# A nanobody against a bacterial antitoxin

An arginine, with a long hydrocarbon stem and a positively charged tip, marks a largely helical site on an addiction module antitoxin from Gammaproteobacteria. It offers a partner both a surface to lean on and a charge to pair with. The binder here is a nanobody of 116 residues, numbered sequentially along its chain rather than by an antibody scheme.

Target sequence: MIVRYSDAFKRQLKRLSRRYRRIRSDVQPLLDQLCDGATPGDRIQVRGHVLYKVRVKNSDATRGKSGGYRIIYYLQTESERLLVAIYSKSDQGDIPHEILLEIIEQDD

Starting nanobody: EVKLVESGGGLVQPGGSLRLSCAASGSLRSFWDIGWYRQTPGKQRDLVADIFLGFLTKYGDSVKGRFTISRDNTKNTVYLQMNSLKPEDTAVYYCYGVRFSPVRYWGQGTQVTVSS

Co-folded model of the target and the binder:
Amino acid sequence: MIVRYSDAFKRQLKRLSRRYRRIRSDVQPLLDQLCDGATPGDRIQVRGHVLYKVRVKNSDATRGKSGGYRIIYYLQTESERLLVAIYSKSDQGDIPHEILLEIIEQDD
Amino acid sequence: EVKLVESGGGLVQPGGSLRLSCAASGSLRSFWDIGWYRQTPGKQRDLVADIFLGFLTKYGDSVKGRFTISRDNTKNTVYLQMNSLKPEDTAVYYCYGVRFSPVRYWGQGTQVTVSS
Repeated sequence: MIVRYSDAFKRQLKRLSRRYRRIRSDVQPLLDQLCDGATPGDRIQVRGHVLYKVRVKNSDATRGKSGGYRIIYYLQTESERLLVAIYSKSDQGDIPHEILLEIIEQDD
Repeated sequence: EVKLVESGGGLVQPGGSLRLSCAASGSLRSFWDIGWYRQTPGKQRDLVADIFLGFLTKYGDSVKGRFTISRDNTKNTVYLQMNSLKPEDTAVYYCYGVRFSPVRYWGQGTQVTVSS
């Protein structure tokens, strides 16, 4: 399996990494799962595209918070997975479906 | 089976430059994280620089602006360009990496000495 990253995902990860020092180790288990061909998370259907939203723990969110990161990914081909977006639930609500679609269409 | 081999260390005058190389025997694309640590006798290994997922770089505070990490996937090699070297940069420099199964790999180390 090949894991790819959208431009939006790259910018979001960079921004979060300035605030959350352990984000790299928090994300690695998901990356391992995707490389193994697993499809964790909840399915989201956006105009004929099937995306997945997965919860990832945020080790830096310690003050009784249950929020974590949300990572959206897309099965681009049989062998390719595209990481579409990442955000912290404690910082914002879910990303609108229209924005997710725009990211996928621009990353071709 | 996977090996990381450092090269390019040596003796250099203050203000000088060196370029370290880390050759991987396997594909660099299989590393989530790859980079450089350094260690002086009696101290812990300190982060110098690394690349996460091939795009997210991180530098130690004491080297920002002077050192640059880069990688060449066709040569399976990671580079550390060290400019404006100071005596405080004297250390053994280790290449390290983390692969898909969170197994850490360390090179043997290469000595960098900055002295008049």

However plausible they seem, all structures and binding effects below are predictions, not measurements.

At the outset, the binder's Asp33 and Asp50 form salt bridges with that arginine, Arg24. Its Phe52, Leu53, Phe55 and Leu56, in CDR2, cover target residues including Tyr5 and Leu13, while its Trp32 and Phe100 reach target Cys35. Every mutation is made in the binder, and each mutant is compared with the parent sequence, the best design up to that point.

## 1. Trp32 to Leu and Leu53 to Tyr

With Trp32 to Leu and Leu53 to Tyr, predicted binding is reduced. In the parent sequence, Trp32 lies against target Gln28, Leu31 and Cys35 and hydrogen-bonds to Asp32, while Leu53 touches target Tyr5 and Leu31. The mutant has no reliable pose, so lost surface at 32 and crowding at 53 are only possibilities. Both mutations are dropped.

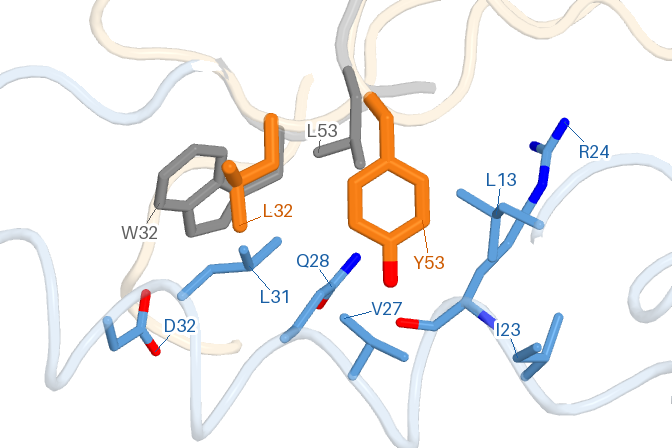
Trp32 to Leu and Leu53 to Tyr, laid onto the parent's pose, with old side chains gray, new ones orange and target residues, including Gln28, Leu31 and Asp32, blue. Dashes in these pictures mark polar contacts in a single prediction; the discussion ignores those that don't recur across predictions.

## 2. Val98 to Arg and Phe100 to Thr

The mutant carrying Val98 to Arg and Phe100 to Thr is predicted to bind more strongly than the parent sequence. Val98 only grazes target Gln28, whereas the longer arginine hydrogen-bonds to it. Thr100 gives up the phenylalanine's contact with target Cys35 and just brushes Asp32. Polar side chains may suit this polar stretch of helix, though neither mutation is tested alone. Both are carried forward.

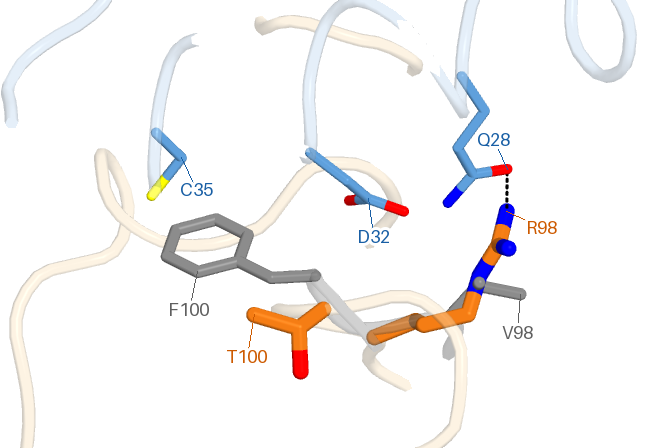
Val98 to Arg and Phe100 to Thr beside target Gln28, Asp32 and Cys35.

## 3. Ser30 to Arg and Phe55 to Val

With Ser30 to Arg and Phe55 to Val in place, the binder's hold is expected to loosen. Ser30 has no steady contact; arginine finds a salt bridge with target Glu80 but also approaches the like-charged Arg4. Val55 keeps target Lys10 and Leu13 and loses the ring's contacts with Tyr5 and Phe9. The pose shifts, and the hydrogen bonds from the binder's Trp32 and Arg98 disappear. The parent sequence stands.

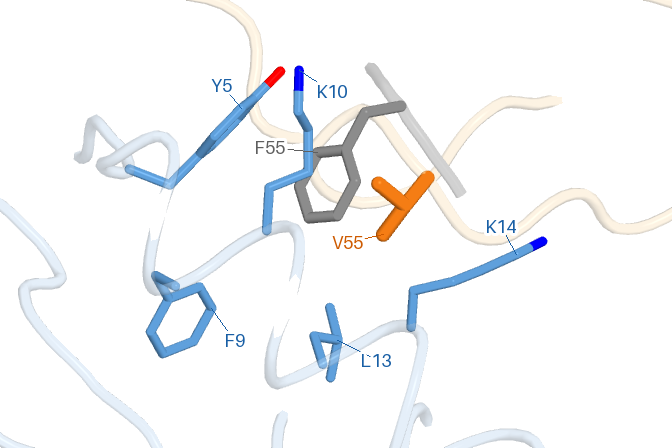
Phe55 to Val among target Tyr5, Phe9, Lys10 and Leu13.

## 4. Phe55 to Trp and Arg98 to Tyr

Phe55 becomes Trp and Arg98 becomes Tyr, and the computed outcome is a steep decline in binding. No dependable pose emerges. Tryptophan may be too broad for the phenylalanine's place by target Lys10 and Leu13, and tyrosine may not reproduce the arginine's hydrogen bond to Gln28. Neither is kept.

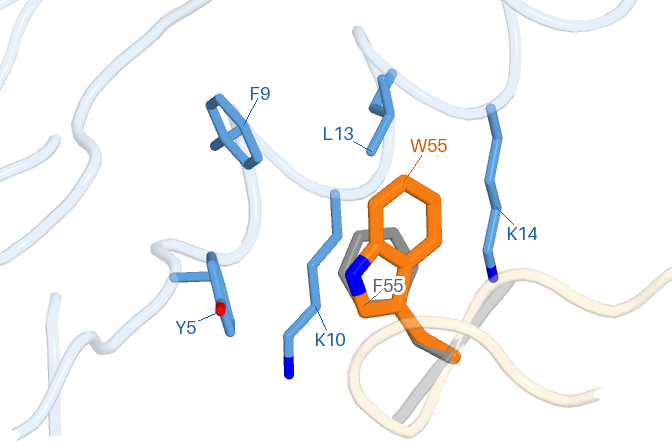
Phe55 to Trp, laid onto the parent's pose, near target Tyr5, Phe9, Lys10 and Leu13.

## 5. Phe31 to Leu and Phe55 to Val

Calculations indicate that Phe31 to Leu with Phe55 to Val disfavors complex formation. The binder's Phe31 has no steady target contact, whereas Phe55 rests on target Tyr5, Phe9, Lys10 and Leu13. The mutant's pose is uncertain, but valine at 55 has now appeared in two setbacks, suggesting that it covers this patch poorly. The pair is discarded.

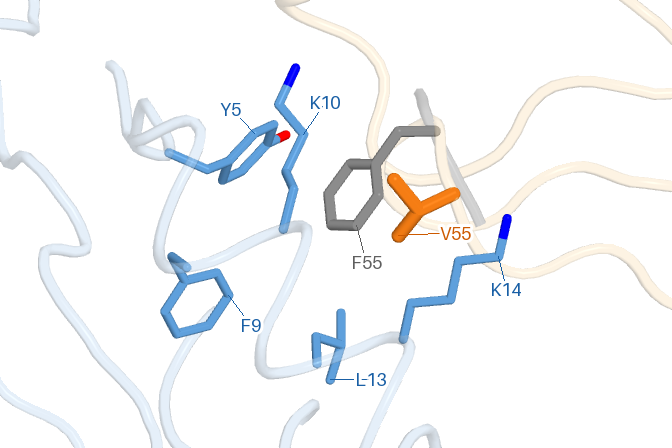
Phe55 to Val facing target Tyr5, Phe9, Lys10 and Leu13.

## 6. Arg29 to Ser and Phe31 to Leu

For Arg29 to Ser with Phe31 to Leu, the prediction is a binder likely tighter than the parent sequence. Neither CDR1 position touches the target steadily, before or after, so any effect is presumably indirect. Elsewhere, the binder's Asp33 and Phe52 engage target Gln28 as Arg98 loses its hydrogen bond there, and Thr100 hydrogen-bonds to target Asp32. This mutant becomes the parent sequence. Its tolerance of leucine at 31 points further toward Val55 as the previous mutant's problem.

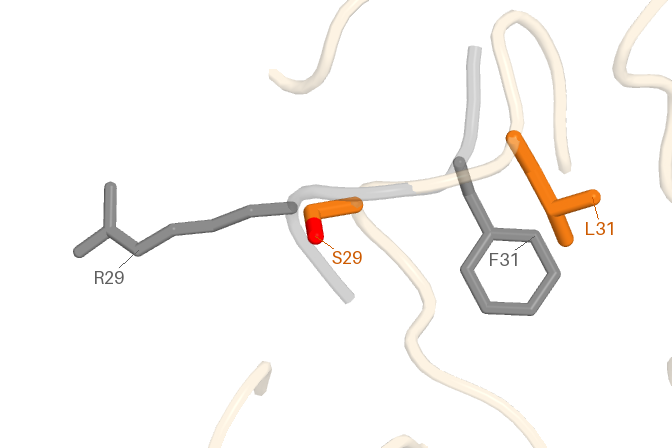
Arg29 to Ser and Phe31 to Leu, with no target residue close enough to be drawn.

## 7. Leu53 to Tyr and Arg98 to Ile

After Leu53 to Tyr and Arg98 to Ile, predicted binding is greatly reduced. Leu53 fits against target Tyr5 and Leu31, while Arg98 now only skims Ser25 and Gln28. The mutant cannot be placed with confidence. Tyrosine again accompanies a loss, perhaps because its rigid ring and hydroxyl fit this nonpolar spot badly. The parent sequence is retained.

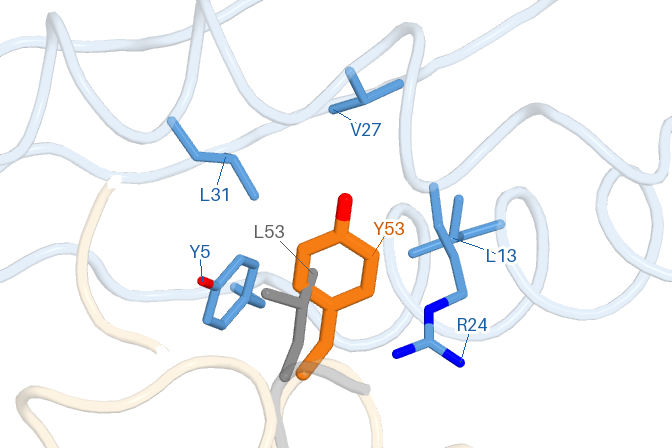
Leu53 to Tyr near target Tyr5, Leu13 and Leu31.

## 8. Phe52 to Val and Ser101 to Asp

The mutant with Phe52 to Val and Ser101 to Asp is predicted to bind far more weakly than the parent sequence. Phe52 spans target Leu13, Arg24, Val27 and Gln28, a reach valine is unlikely to match. Ser101 only brushes Gln28, and aspartate would bring negative charge toward the helix bearing target Asp32. Without a trustworthy pose, both explanations remain inferences. Neither mutation is kept.

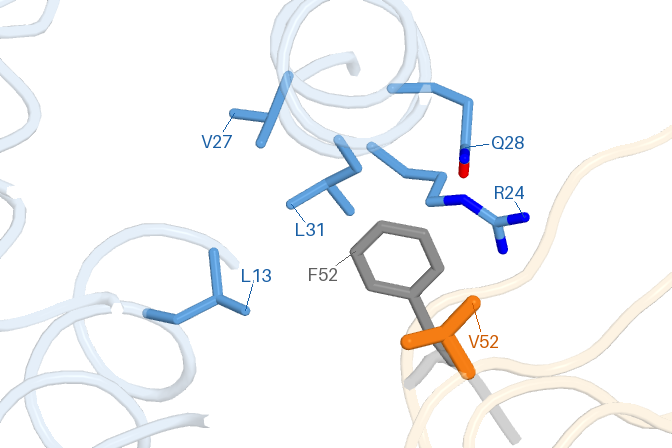
Phe52 to Val amid target Leu13, Arg24, Val27 and Gln28.

## 9. Leu56 to Lys and Ser101 to Asp

Given Leu56 to Lys and Ser101 to Asp, the binder's hold is expected to loosen sharply. Leu56 nestles against target Leu13, Lys14 and Arg24, and its backbone hydrogen-bonds to Arg24. Lysine would put positive charge between two basic residues. No reliable pose confirms this, and Asp101, replacing a serine at the edge of the interface, could also contribute. Both are dropped.

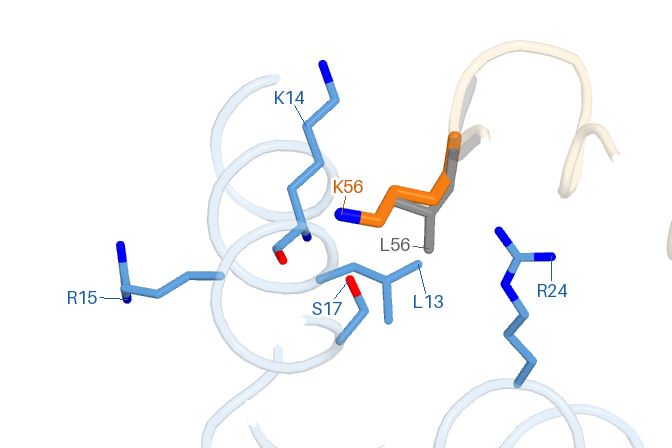
Leu56 to Lys, laid onto the parent's pose, near target Leu13, Lys14 and Arg24.

## 10. Leu53 to Ile and Leu56 to Val

Leu53 becomes Ile and Leu56 becomes Val, and the computed result is a large decline in binding, with no settled pose. Both replacements remain hydrophobic but branch closer to the backbone. Shape may therefore matter in reaching target Tyr5 and Leu31 from position 53, or Lys14 and Arg24 from position 56. The leucines stay.

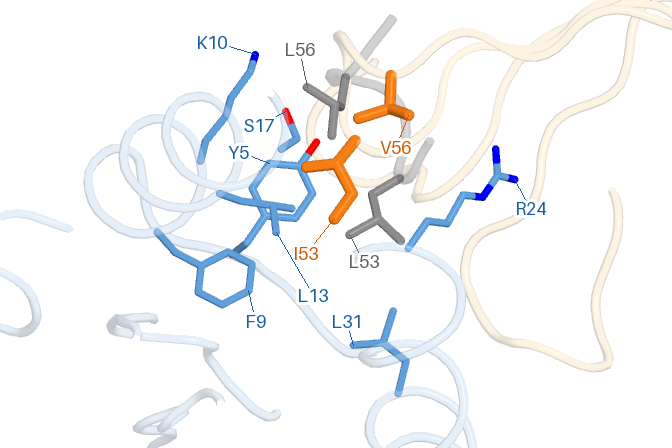
Leu53 to Ile and Leu56 to Val near target Tyr5, Leu13, Arg24 and Leu31.

## 11. Trp32 to His and Asp50 to Glu

Calculations indicate that Trp32 to His with Asp50 to Glu strongly disfavors complex formation. Histidine offers a smaller, more polar ring to target Leu31 and Cys35. Glutamate keeps the charge that pairs Asp50 with target Arg24, but its extra length may misplace it. The pose is too uncertain to decide between these, and neither is adopted.

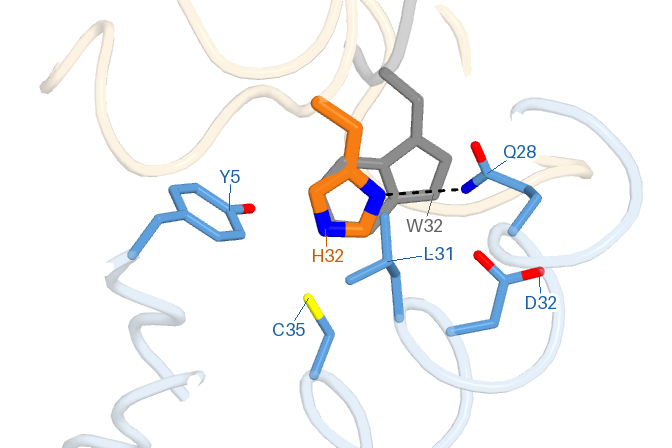
Trp32 to His beside target Gln28, Leu31, Asp32 and Cys35.

## 12. Trp32 to Phe and Asp33 to Val

For Trp32 to Phe with Asp33 to Val, the prediction is a binder likely tighter than the parent sequence. Phe32 loses the tryptophan's contact with target Gln28 and hydrogen bond to Asp32, but keeps Leu31 and Cys35 and adds Val3. Val33 only grazes target Arg24, giving up a salt bridge there and a hydrogen bond to Gln28. The binder's Phe52 trades target Val27 and Gln28 for Leu31.

Better nonpolar packing may outweigh the lost polar bonds, whose formation carries the cost of shedding water. The two mutations enter the parent sequence together.

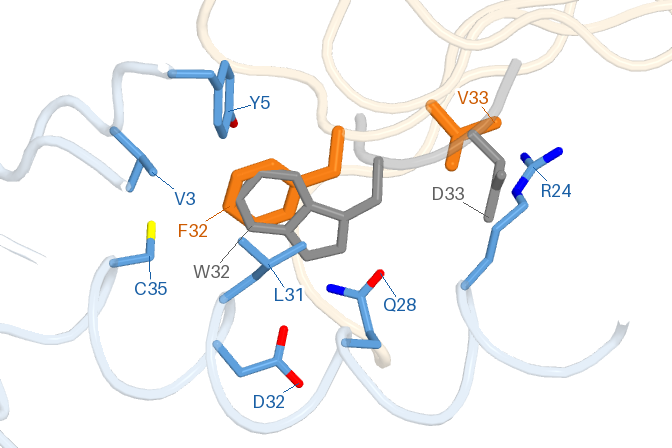
Trp32 to Phe and Asp33 to Val with target Val3, Arg24, Gln28, Leu31 and Cys35.

## 13. Phe32 to Val and Leu56 to Phe

Following Phe32 to Val and Leu56 to Phe, predicted binding is much reduced. Val32 loses target Val3 and Cys35 and only skims Gln28 and Leu31, apparently too short to replace the ring. Phe56 keeps target Ser17 and Arg24 but loses the leucine's contact with Lys14. Packing thins in both loops, and the parent sequence stands.

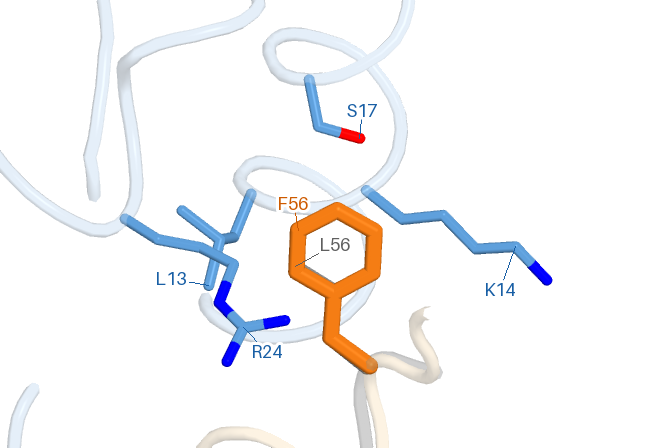
Leu56 to Phe near target Leu13, Lys14, Ser17 and Arg24.

## 14. Val33 to Asp and Thr100 to Asn

The mutant bearing Val33 to Asp and Thr100 to Asn is predicted to bind much more weakly than the parent sequence. Asp33 restores the salt bridge with target Arg24, while Asn100 keeps the threonine's contact with target Asp32 but loses Cys35. These contacts hardly explain so large a drop, but they show that an added salt bridge does not guarantee a better design. Both mutations are dropped.

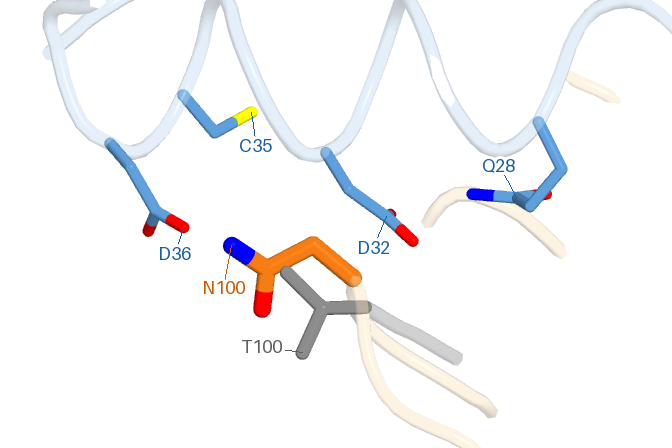
Thr100 to Asn beside target Gln28, Asp32, Cys35 and Asp36.

## 15. Leu56 to Ile and Lys58 to Arg

With Leu56 to Ile and Lys58 to Arg, the binder's hold is expected to loosen. Ile56 touches target Leu13 in place of Lys14, Ser17 and Arg24. Arg58 lies against target Arg24 but keeps the lysine's like-charge encounter with it, and the binder's Arg98 now comes close too. Altered packing and crowded positive charge may both count. Neither mutation is kept.

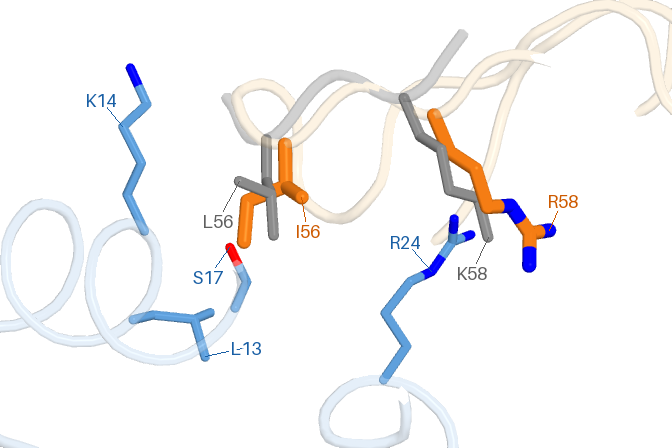
Leu56 to Ile and Lys58 to Arg near target Leu13, Lys14, Ser17 and Arg24.

## 16. Phe55 to His and Thr100 to Leu

Phe55 becomes His and Thr100 becomes Leu, and computed binding declines steeply, leaving no credible pose. Histidine would bring polarity to the contact with target Leu13 and the stem of Lys10. Leucine would remove a hydroxyl and add bulk where threonine meets target Asp32 and Cys35. Either could be responsible, and the parent sequence is unchanged.

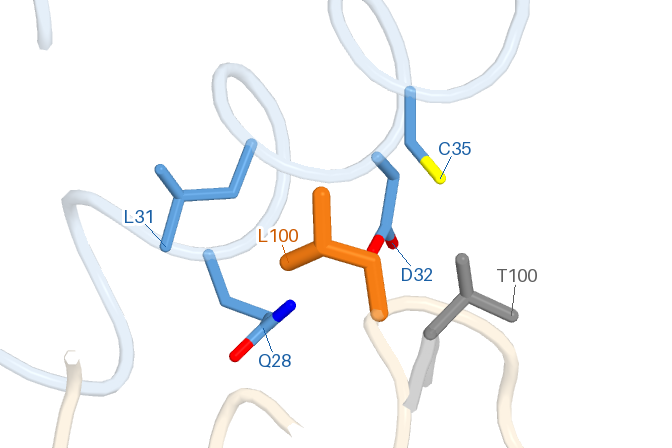
Thr100 to Leu, laid onto the parent's pose, near target Gln28, Leu31, Asp32 and Cys35.

## 17. Phe52 to Glu and Leu53 to Tyr

Calculations indicate that Phe52 to Glu with Leu53 to Tyr weighs heavily against complex formation. Glutamate could in principle pair with target Arg24, but it replaces a ring that also covers Leu13 and Leu31. Tyrosine once more displaces the leucine that meets target Tyr5 and Leu31. No dependable pose is found, and both are discarded.

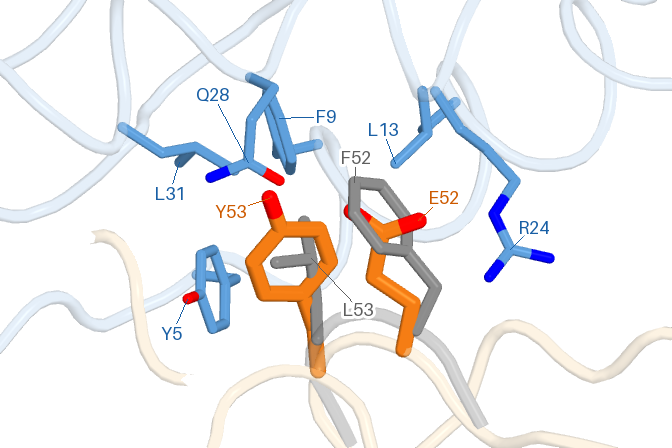
Phe52 to Glu and Leu53 to Tyr, laid onto the parent's pose, near target Tyr5, Leu13, Arg24 and Leu31.

## 18. Leu56 to Tyr and Thr100 to Gly

For Leu56 to Tyr with Thr100 to Gly, the prediction is a binder likely far looser than the parent sequence. The pose is unresolved. Tyrosine may not fit the leucine's place by target Lys14, Ser17 and Arg24, and glycine has no side chain to offer Asp32 and Cys35. Neither is carried forward.

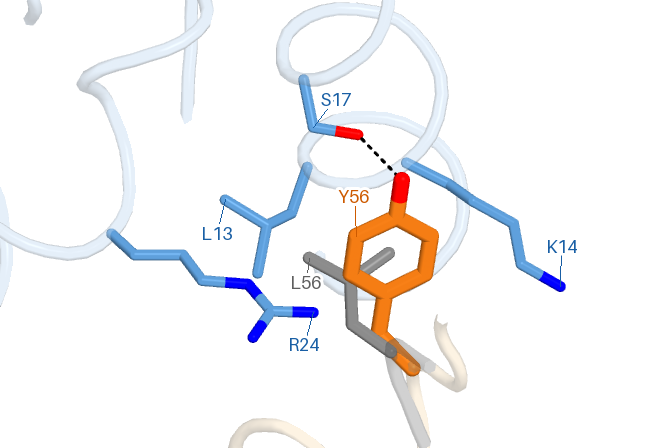
Leu56 to Tyr near target Leu13, Lys14, Ser17 and Arg24.

## What the target wants from a binder

The best design is mutant 12, which differs from the start by Ser29, Leu31, Phe32, Val33, Arg98 and Thr100. It is predicted to bind far better than the starting nanobody, with moderate confidence in the modelled interface.

Final nanobody: EVKLVESGGGLVQPGGSLRLSCAASGSLSSLFVIGWYRQTPGKQRDLVADIFLGFLTKYGDSVKGRFTISRDNTKNTVYLQMNSLKPEDTAVYYCYGRRTSPVRYWGQGTQVTVSS

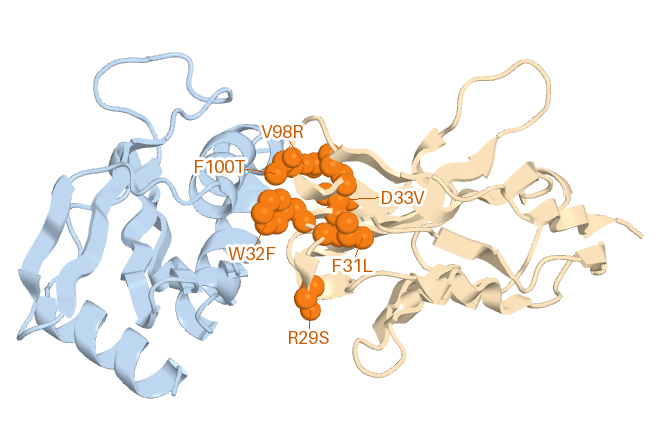
The whole final complex, with the target pale blue, the binder pale orange and side chains that differ from the start as orange spheres.

The predictions favor a hydrophobic core of closely matched shapes. The binder's Phe32 covers target Val3, Leu31 and Cys35; Phe52 covers Leu13, Arg24 and Leu31; and Phe55 covers Lys10 and Leu13. Leucine is preferred at 53, against target Tyr5 and Leu31, and at 56, against Lys14, Ser17 and Arg24.

Around this core, they favor Asp50 as the charge partner of target Arg24, with a small nonpolar residue accepted at 33. In CDR3, Arg98 hydrogen-bonds to target Gln28, the compact Thr100 meets Asp32 and Cys35, and Ser101 hydrogen-bonds to Asp32.

The predictions argue against replacing the core phenylalanines with smaller or polar residues, exchanging the two leucines for rings or β-branched side chains, and gathering more positive charge near target Arg24. Because every mutant carries two mutations, these preferences are inferred from patterns rather than isolated position by position.